Interviewer: The target is a TetR/AcrR family transcriptional regulator from Bacillota: MPRFSAGEREIIRQRLMREGERLFAAFGVKKVTVDEIVRATGIAKGTFYTFYPSKEHLYLDIAGNLQLQMWRDMDAFLKEHRALPPRALCKGCFLWMFDELQRYPMLRQADGETADYLYRKLPPEAIEAHTQDDRRELAKLEEFGIRFACGPEIATKALQTLAVAFLNLQQEEADSRQAVMEIILDGVLKELIVDEDH

The starting nanobody, numbered sequentially along its chain, is: EVQLVESGGGLVQPGGSLRLSCAASGFDISFYAMSWVRQAPGKGLEWVSYISPFSDMTNYADSVKGRFTISRDNSKNTLYLQMNSLRAEDTASYYCARHSLFFFGFAVWGQGTLVTVSS

Backbone model:
């Protein structure tokens, strides 16, 4: 007989997700301990391990949920602004997504050091950055009139490289960061996206 | 080689049921959040359902809540979508998708399986 009902386990899982997100956002996955998580959640350490093998597994569950929400937010943004010319739409979406990272401090804090740490905890195939299979995501953008001058593999790699570069700008002053991002986006998107209105 | 292969689509009457399968190879699904996403004819992609990598926490689009159930069998490396009380509006190509670990969106997609709900 389980110690907790299905309903009680769901309540505990939601608390783990909430308190884990708060702690990981404040201190990063490397520094947070299971002891801190269970204290914040109000459960025994043994109970934590009935849900997750490690804090890294909890981190991945939380990150997946937040990334799903960001994808849905992006979809809503594209639908709301679909009248914009393709380069302006893509630029606006990119800038808007980086502003949205303020709503997701755990994801904003994630960096290459976080990725390297998690690489050691996961099989090599889990760390795969991009494949040709990302073409479905680009097809979503094409639905909104965003057409790429290059193949989808190159476009994906270019956008991913740009996203990493912008994460490195987070420590800059907000006005300077915005100006740098707009210069880089204008240059890159001029080459990357077909603009038939000009 | 990372691959997702969906199966189980077909023609079904309104009110009927289907179970979709997604066989994964080249990676272990127990480490990834997985989703089902669908595309109706002439429409855009619509997220349908999500399952977390470890706790099997699930989420559903409002249009399918109470009718669809996502699950997986990690020992078979297979994701499932049980679809009940099917409606004409559920007609679409259904894709399973692997979430990215470090960026938003879906890194790996299947080729899809067609579900047609018609009397």
């Amino acid at each position: 007989m389980p110690r907790f009902s299905a309903g009680e386990r769901e309540i505990i899982r939601q608390r783990l997700m909430r308190e884990g997100e708060r702690l990981f956002a404040a201190f990063g996955v490397k520094k947070v301990t299971v002891d801190e998580i269970v204290r914040a959640t109000g459960i025994a350490k043994g109970t934590f391990y009935t849900f997750y093998p490690s804090k890294e597994h909890l981190y991945l569950d939380i990150a997946g949920n937040l990334q799903l929400q960001m994808w849905r937010d992006m979809d809503a943004f594209l639908k709301e602004h679909r009248a914009l010319p393709p380069r302006a739409l893509c630029k606006g979406c990119f800038l808007w997504m980086f502003d949205e990272l303020q709503r997701y401090p755990m994801l904003r804090q994630a960096d290459g050091e976080t990725a390297d740490y998690l690489y050691r905890k996961l099989p090599p195939e889990a760390i795969e950055a991009h494949t040709q299979d990302d073409r479905r995501e680009l097809a979503k953008l094409e639905e909104f009139g965003i057409r790429f001058a290059c193949g989808p593999e190159i476009a994906t790699k270019a956008l991913q490289t740009l996203a990493v570069a912008f994460l490195n700008l987070q420590q800059e002053e907000a006005d300077s960061r915005q100006a740098v991002m707009e210069i880089i986006l204008d240059g890159v998107l001029k080459e990357l996206i077909v603009d038939e209105d000009h | 080689e990372v691959q997702l292969v969906e199966s189980g689509g077909g023609l079904v009457q309104p009110g009927g049921s289907l179970r979709l399968s997604c066989a994964a190879s080249g990676f272990d699904i127990s480490f990834y959040a997985m989703s089902w996403v669908r595309q109706a004819p002439g429409k855009g992609l619509e997220w349908v359902s999500y399952i977390s990598p470890f706790s099997d926490m699930t989420n559903y689009a409002d249009s399918v809540k109470g009718r669809f159930t996502i699950s997986r069998d990690n020992s078979k490396n297979t994701l499932y979508l049980q679809m009940n009380s099917l409606r004409a509006e559920d007609t679409a190509s259904y894709y399973c998708a692997r979430h990215s670990l470090f960026f938003f969106g879906f890194a790996v997609w299947g080729q899809g399986t067609l579900v047609t709900v018609s009397s």

Designer: All structures and binding effects here are computational predictions, with no experimental measurements behind them.

Interviewer: The first candidate combines S52→G and F54→P in CDR2 with F104→W in CDR3. How does it fare?

Designer: It is expected to hurt badly, and no reliable pose emerges. In the parent sequence, S52 and the F54 backbone hydrogen-bond to target D61, while F104 rests against target M70, W71, M74 and M97. Glycine has no hydroxyl, proline has no backbone NH, and tryptophan needs more room, so any of them could be responsible.

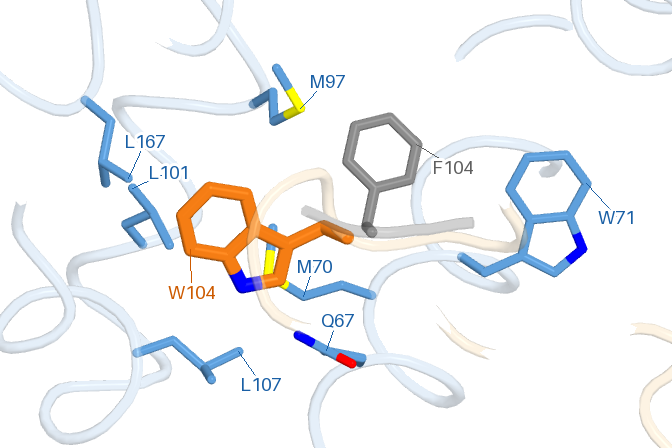
F104→W near target Q67, M70, W71 and M97, with the old side chain gray, the new one orange and target residues blue. Throughout, dashed lines are the polar contacts of just the one model drawn; a bond that most other predictions lack is treated as absent in the text.

Interviewer: What about R98→Y, F104→W and F106→T, all in CDR3?

Designer: These are also expected to hurt greatly, leaving the binding mode uncertain. Binder R98 only grazes target E128, but F104 and F106 both lean on target W71. Enlarging one ring and removing the other may spoil that hydrophobic fit, though losing the arginine could matter as much.

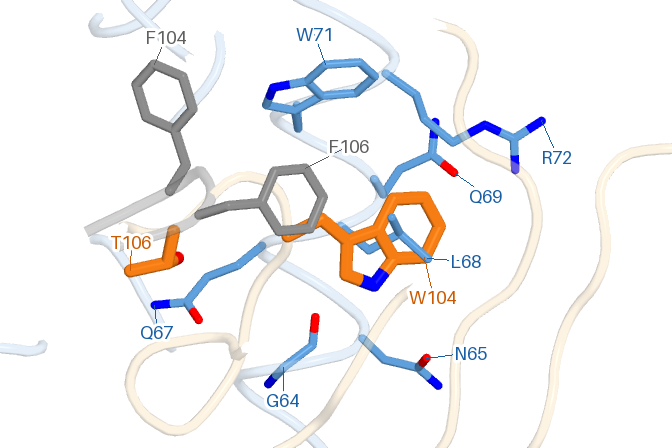
F104→W and F106→T, overlaid on the parent's pose, near target Q67, L68, W71 and R72.

Interviewer: And G26→L and Y32→I in CDR1, with F103→L in CDR3?

Designer: The set is expected to hurt severely, with no dependable pose. Binder Y32 contacts target A126 and hydrogen-bonds to its backbone, whereas G26 and F103 merely brush target E125 and Q67. Losing two rings or a flexible glycine might reshape the loops, but I cannot separate the causes.

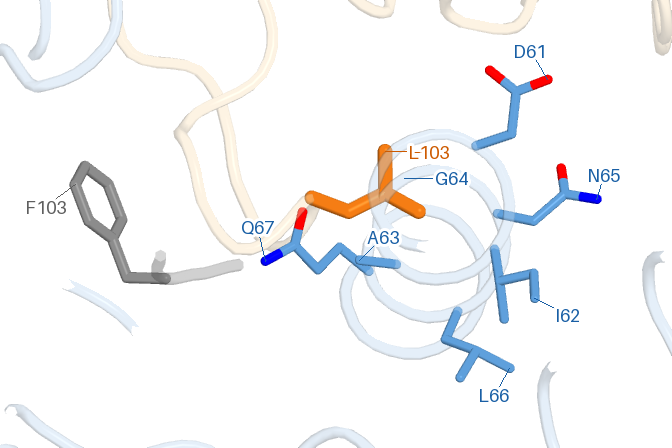
F103→L, overlaid on the parent's pose, near target G64, N65 and Q67.

Interviewer: What does R98→T do alone?

Designer: It is expected to hurt a great deal, and the nanobody cannot be placed with confidence. The arginine's marginal contact with target E128 does not explain that. Sitting at the base of CDR3, it may help support the loop.

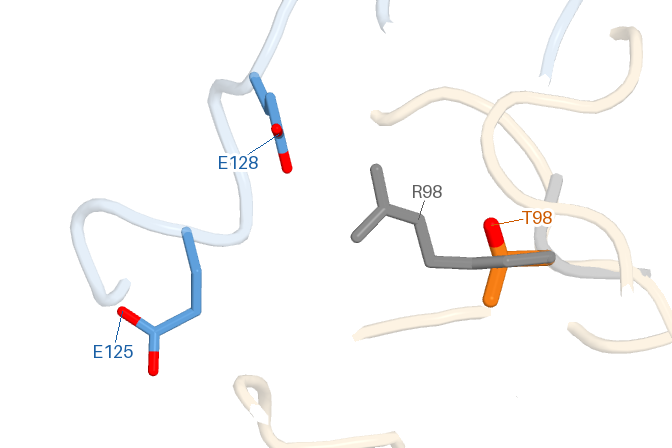
R98→T, overlaid on the parent's pose, with target E125 and E128.

Interviewer: How about M57→Y in CDR2?

Designer: That is expected to help greatly, and it becomes the parent sequence. Methionine lies against target R13 and M17; tyrosine keeps both and also reaches target Q14 and N65. Its broad ring with a polar tip plausibly suits this partly greasy, partly polar helical surface. Elsewhere, binder L101 gains contact with target H130, while Y32 leaves target A126.

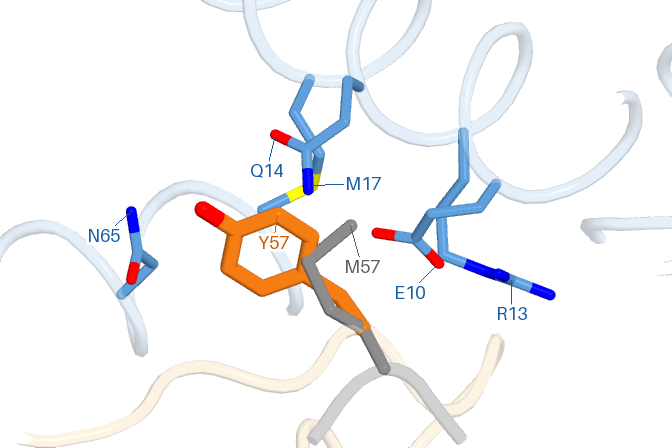
M57→Y among target R13, Q14, M17 and N65.

Interviewer: What happens with Y32→F in CDR1?

Designer: It is expected to help, so it is carried forward too. In the current parent, the tyrosine sits against target A129 and H130, without its earlier hydrogen bond. Phenylalanine keeps those contacts, suggesting that the ring is what counts and the hydroxyl is dispensable. Binder F31 also picks up target L122 and P123, although F104 loses target M97.

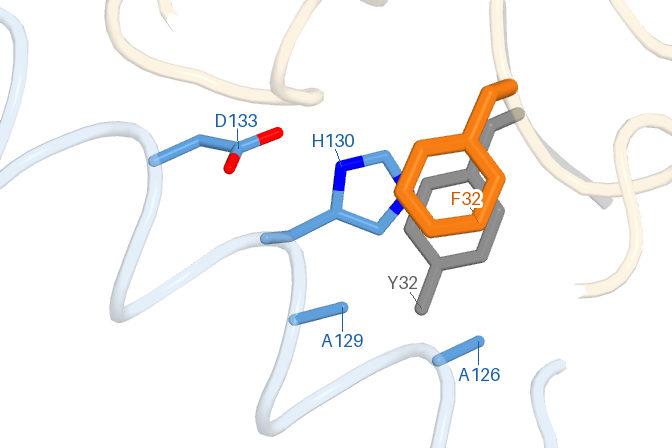
Y32→F beside target A126, A129, H130 and D133.

Interviewer: And P53→A in CDR2?

Designer: Predicted binding is essentially unchanged, so the parent sequence stays. Proline hardly meets target D61, while alanine, with its free NH, makes a backbone hydrogen bond to it. The bond may be offset by the loss of proline's rigidity.

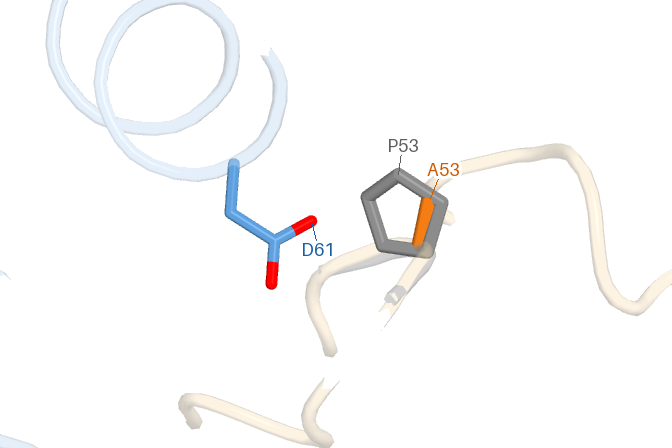
P53→A next to target D61.

Interviewer: What about D56→G in the same loop?

Designer: It is expected to make little difference and is not kept. Both aspartate and glycine only skim target R13 and D61. Neighbouring binder S55 trades a hydrogen bond to the target F51 backbone for bonds to target Y52 and D61, with no evident net benefit.

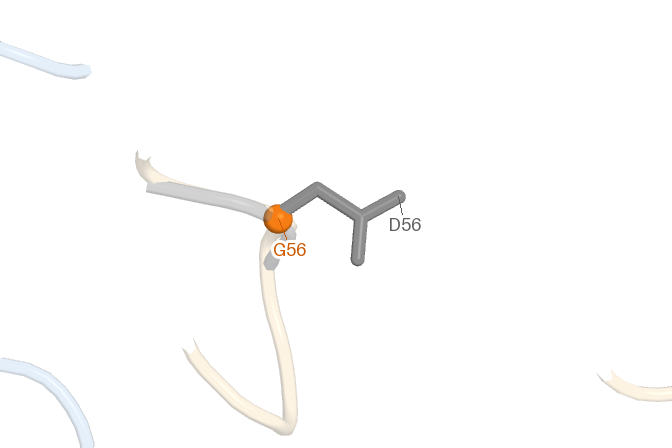
D56→G, with no target residue near enough to be drawn.

Interviewer: Suppose D28→T and F31→L in CDR1 are combined with P53→A?

Designer: The expected effect is neutral, and the parent stands. Binder D28 has no lasting contact, whereas T28 hydrogen-bonds to target E125 through both side chain and backbone. L31 touches target P123 and E125 but gives up F31's contacts with target L122, A126 and H130. A53 again bonds to target D61, while binder N59 and S100 lose their bonds to target N65 and D134. Gains and losses seem to cancel.

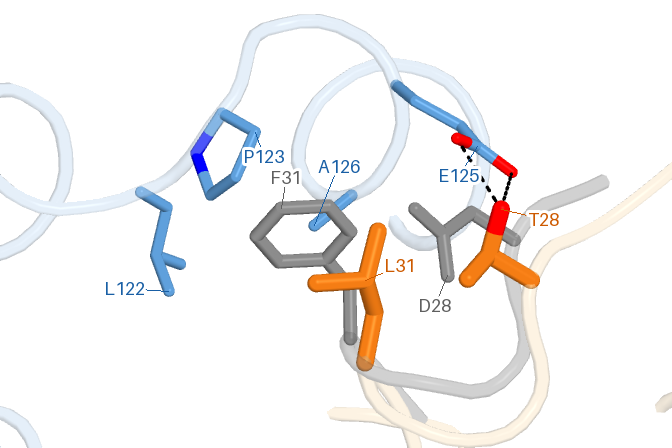
F31→L and D28→T with target L122, P123, E125 and A126.

Interviewer: How does CDR2 respond to P53→A, F54→Y and Y57→L together?

Designer: This candidate is expected to hurt. Binder A53 bonds to target D61 as before, and binder Y54 keeps most of the phenylalanine's contacts but loses target L122. Binder L57 reaches only target R13 and M17, as methionine did. That smaller footprint is a plausible cause, though the added hydroxyl at position 54 may contribute.

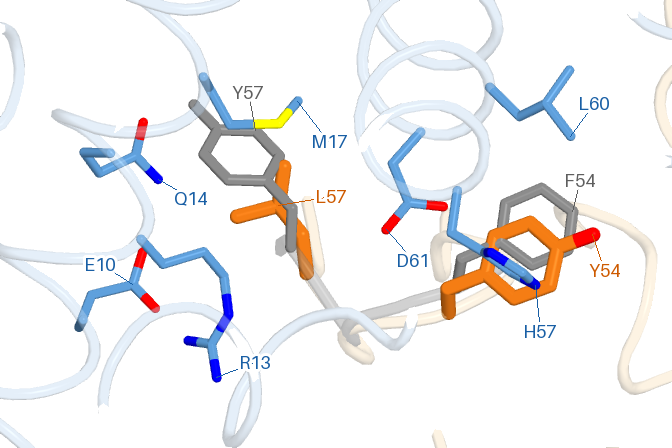
F54→Y and Y57→L near target R13, Q14, M17, H57, L60 and D61.

Interviewer: What does D28→T do by itself?

Designer: Alone, it is expected to hurt. Neither residue holds a steady contact here, so the threonine's bonds to target E125 apparently depend on its surroundings. Binder F31 and F54 both lose target L122, and F31 loses its backbone bond to target H130, which may outweigh a new bond from S100 to target E137.

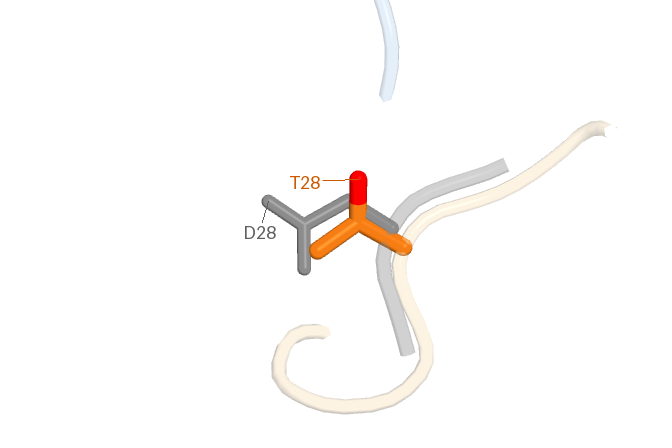
D28→T, with no target residue close enough to show.

Interviewer: And F31→L by itself?

Designer: No real change in binding is expected, and it is not adopted. Phenylalanine covers target L122, P123 and A126 and makes a backbone bond to target H130; leucine retains just P123. The position evidently tolerates a smaller hydrophobic residue despite the lost contacts.

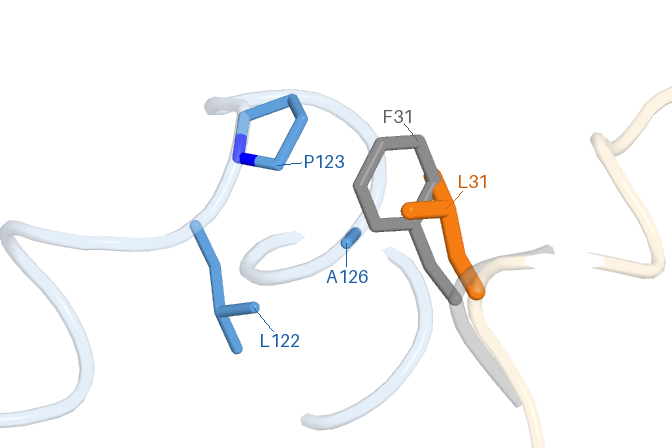
F31→L beside target L122, P123 and A126.

Interviewer: What about S55→K and D56→E in CDR2, with S100→P in CDR3?

Designer: They are expected to hurt heavily, and no trustworthy pose results. Binder S55 nestles against target F51 and Y52, with backbone bonds to target R13 and D61, so lysine may be too long there. D56 is peripheral, but S100 touches target D133 and hydrogen-bonds to D134, a role proline is poorly equipped for. No single culprit is isolated.

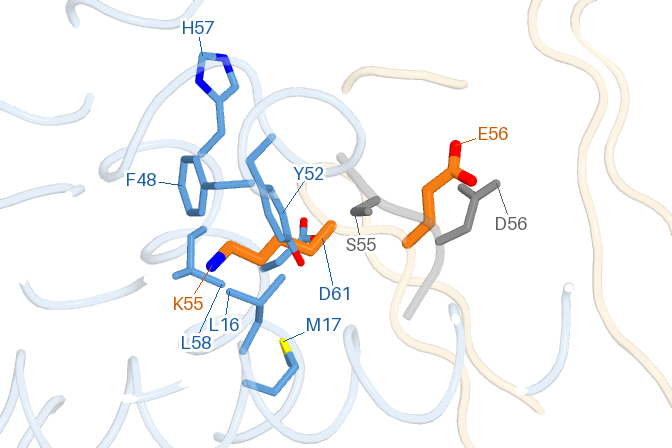
S55→K and D56→E, overlaid on the parent's pose, near target M17, F48, Y52, H57 and D61.

Interviewer: How does R98→S fare?

Designer: It is expected to hurt sharply, again without a credible pose. In this parent, the arginine forms a salt bridge with target D133, despite the like charge of target R136 nearby. Serine has neither the reach nor the charge for it. Since threonine also fares poorly in a parent lacking that bridge, the arginine may serve both loop shape and charge pairing.

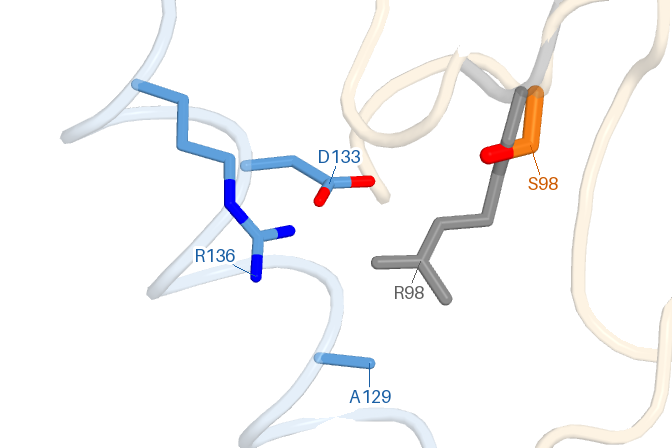
R98→S, overlaid on the parent's pose, with target A129, D133 and R136.

Interviewer: And S52→L in CDR2?

Designer: That substitution is expected to hurt. Serine hydrogen-bonds to target D61; leucine touches target D61 and N65 but cannot make that bond. Binder Y50 also loses its bonds to the backbone of target G64 and N65. A greasy group probably makes a poor partner for the carboxylate, even though binder S55 gains a bond to it.

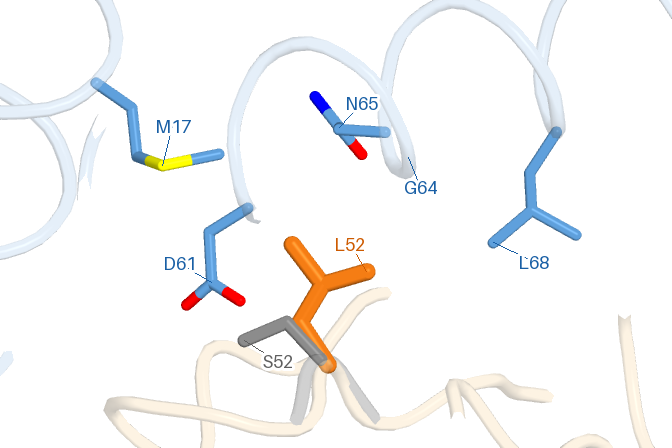
S52→L near target D61, G64, N65 and L68.

Interviewer: What happens when D28→T and F31→L come with A33→N, also in CDR1?

Designer: Together they are expected to help, and all three enter the parent sequence. Binder T28 hydrogen-bonds to target E125, and L31 trades the phenylalanine's wider footprint for target P123 and E125. N33 just grazes target G64, where alanine had no steady contact. Binder F32 gains target A126 and F102 gains target A163, though S100 loses its bond to target D134.

The same CDR1 pair is neutral alongside P53→A, which hints that the asparagine matters, perhaps by adjusting the loops. It is never tried alone, however, and its faint contact does not explain the gain.

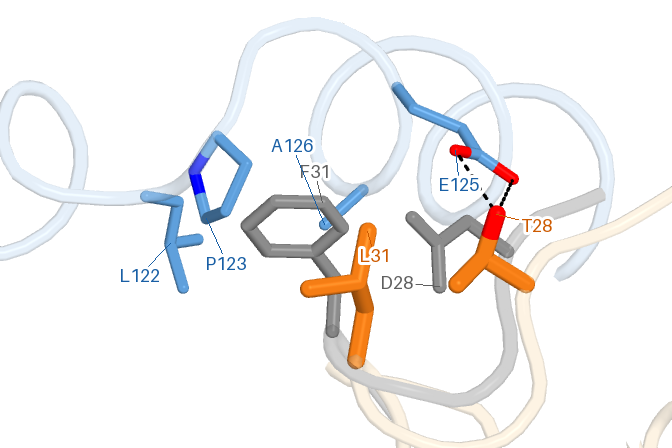
F31→L and D28→T near target L122, P123, E125 and A126.

Interviewer: What about Y57→F in CDR2, with S100→G and A107→P in CDR3?

Designer: This combination is expected to hurt considerably and is set aside. Binder F57 keeps the tyrosine's partners, but G100 pulls back from target D133. P107 still touches target D133 and adds R136, while its backbone bond moves from target E137 to K140. Binder L101 loses both target Y119 and its backbone bond to Q67. A rearranged CDR3 is a reasonable suspect, but the missing hydroxyl at position 57 cannot be ruled out.

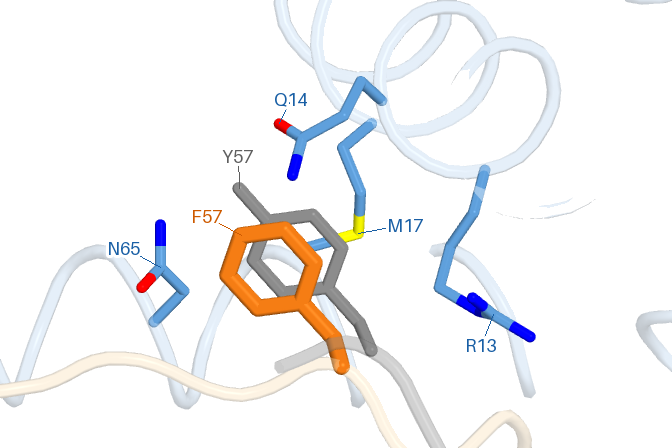
Y57→F with target R13, Q14, M17 and N65.

Interviewer: Which design comes out best overall?

Designer: The one carrying D28→T, F31→L, Y32→F, A33→N and M57→Y. Its modelled interface is confident, and it is predicted to bind far better than the starting nanobody.

Its sequence is: EVQLVESGGGLVQPGGSLRLSCAASGFTISLFNMSWVRQAPGKGLEWVSYISPFSDYTNYADSVKGRFTISRDNSKNTLYLQMNSLRAEDTASYYCARHSLFFFGFAVWGQGTLVTVSS

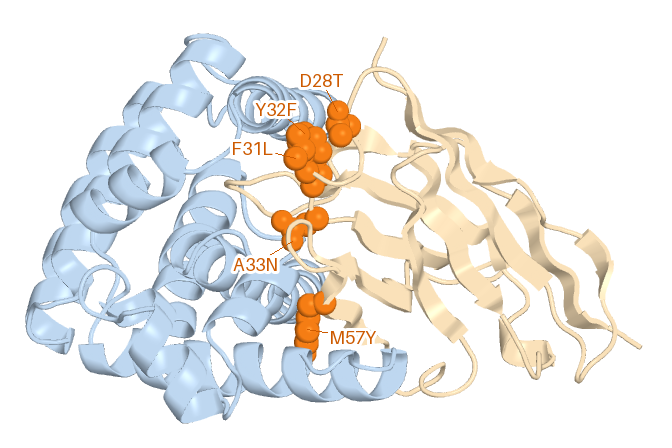
The whole final complex, with the target pale blue, the binder pale orange and side chains that differ from the start as orange spheres.

Interviewer: What does this target want from a binder?

Designer: In CDR2, the predictions favor small polar residues around target D61, as with binder S52 and S55, beside an F54 ring that covers target Y52, H57 and L60. Tyrosine at binder position 57, spanning target R13, Q14, M17 and N65, gives the largest gain from a single substitution.

In CDR1, they favor phenylalanine at position 32 against target A129 and H130. Position 31 accepts either leucine or phenylalanine, while T28, facing target E125, is favored only in company with L31 and N33.

The modelled interface also rests on binder aromatics W47, F104 and F106 around target W71, on Y50 against target N65 and L68, and on R98 paired with target D133.

The predictions argue against replacing R98 or putting leucine at position 52. More tentatively, because these substitutions come only in groups, they discourage tryptophan at 104, lysine at 55, and glycine or proline at binder contact positions such as 52, 54, 100 and 107.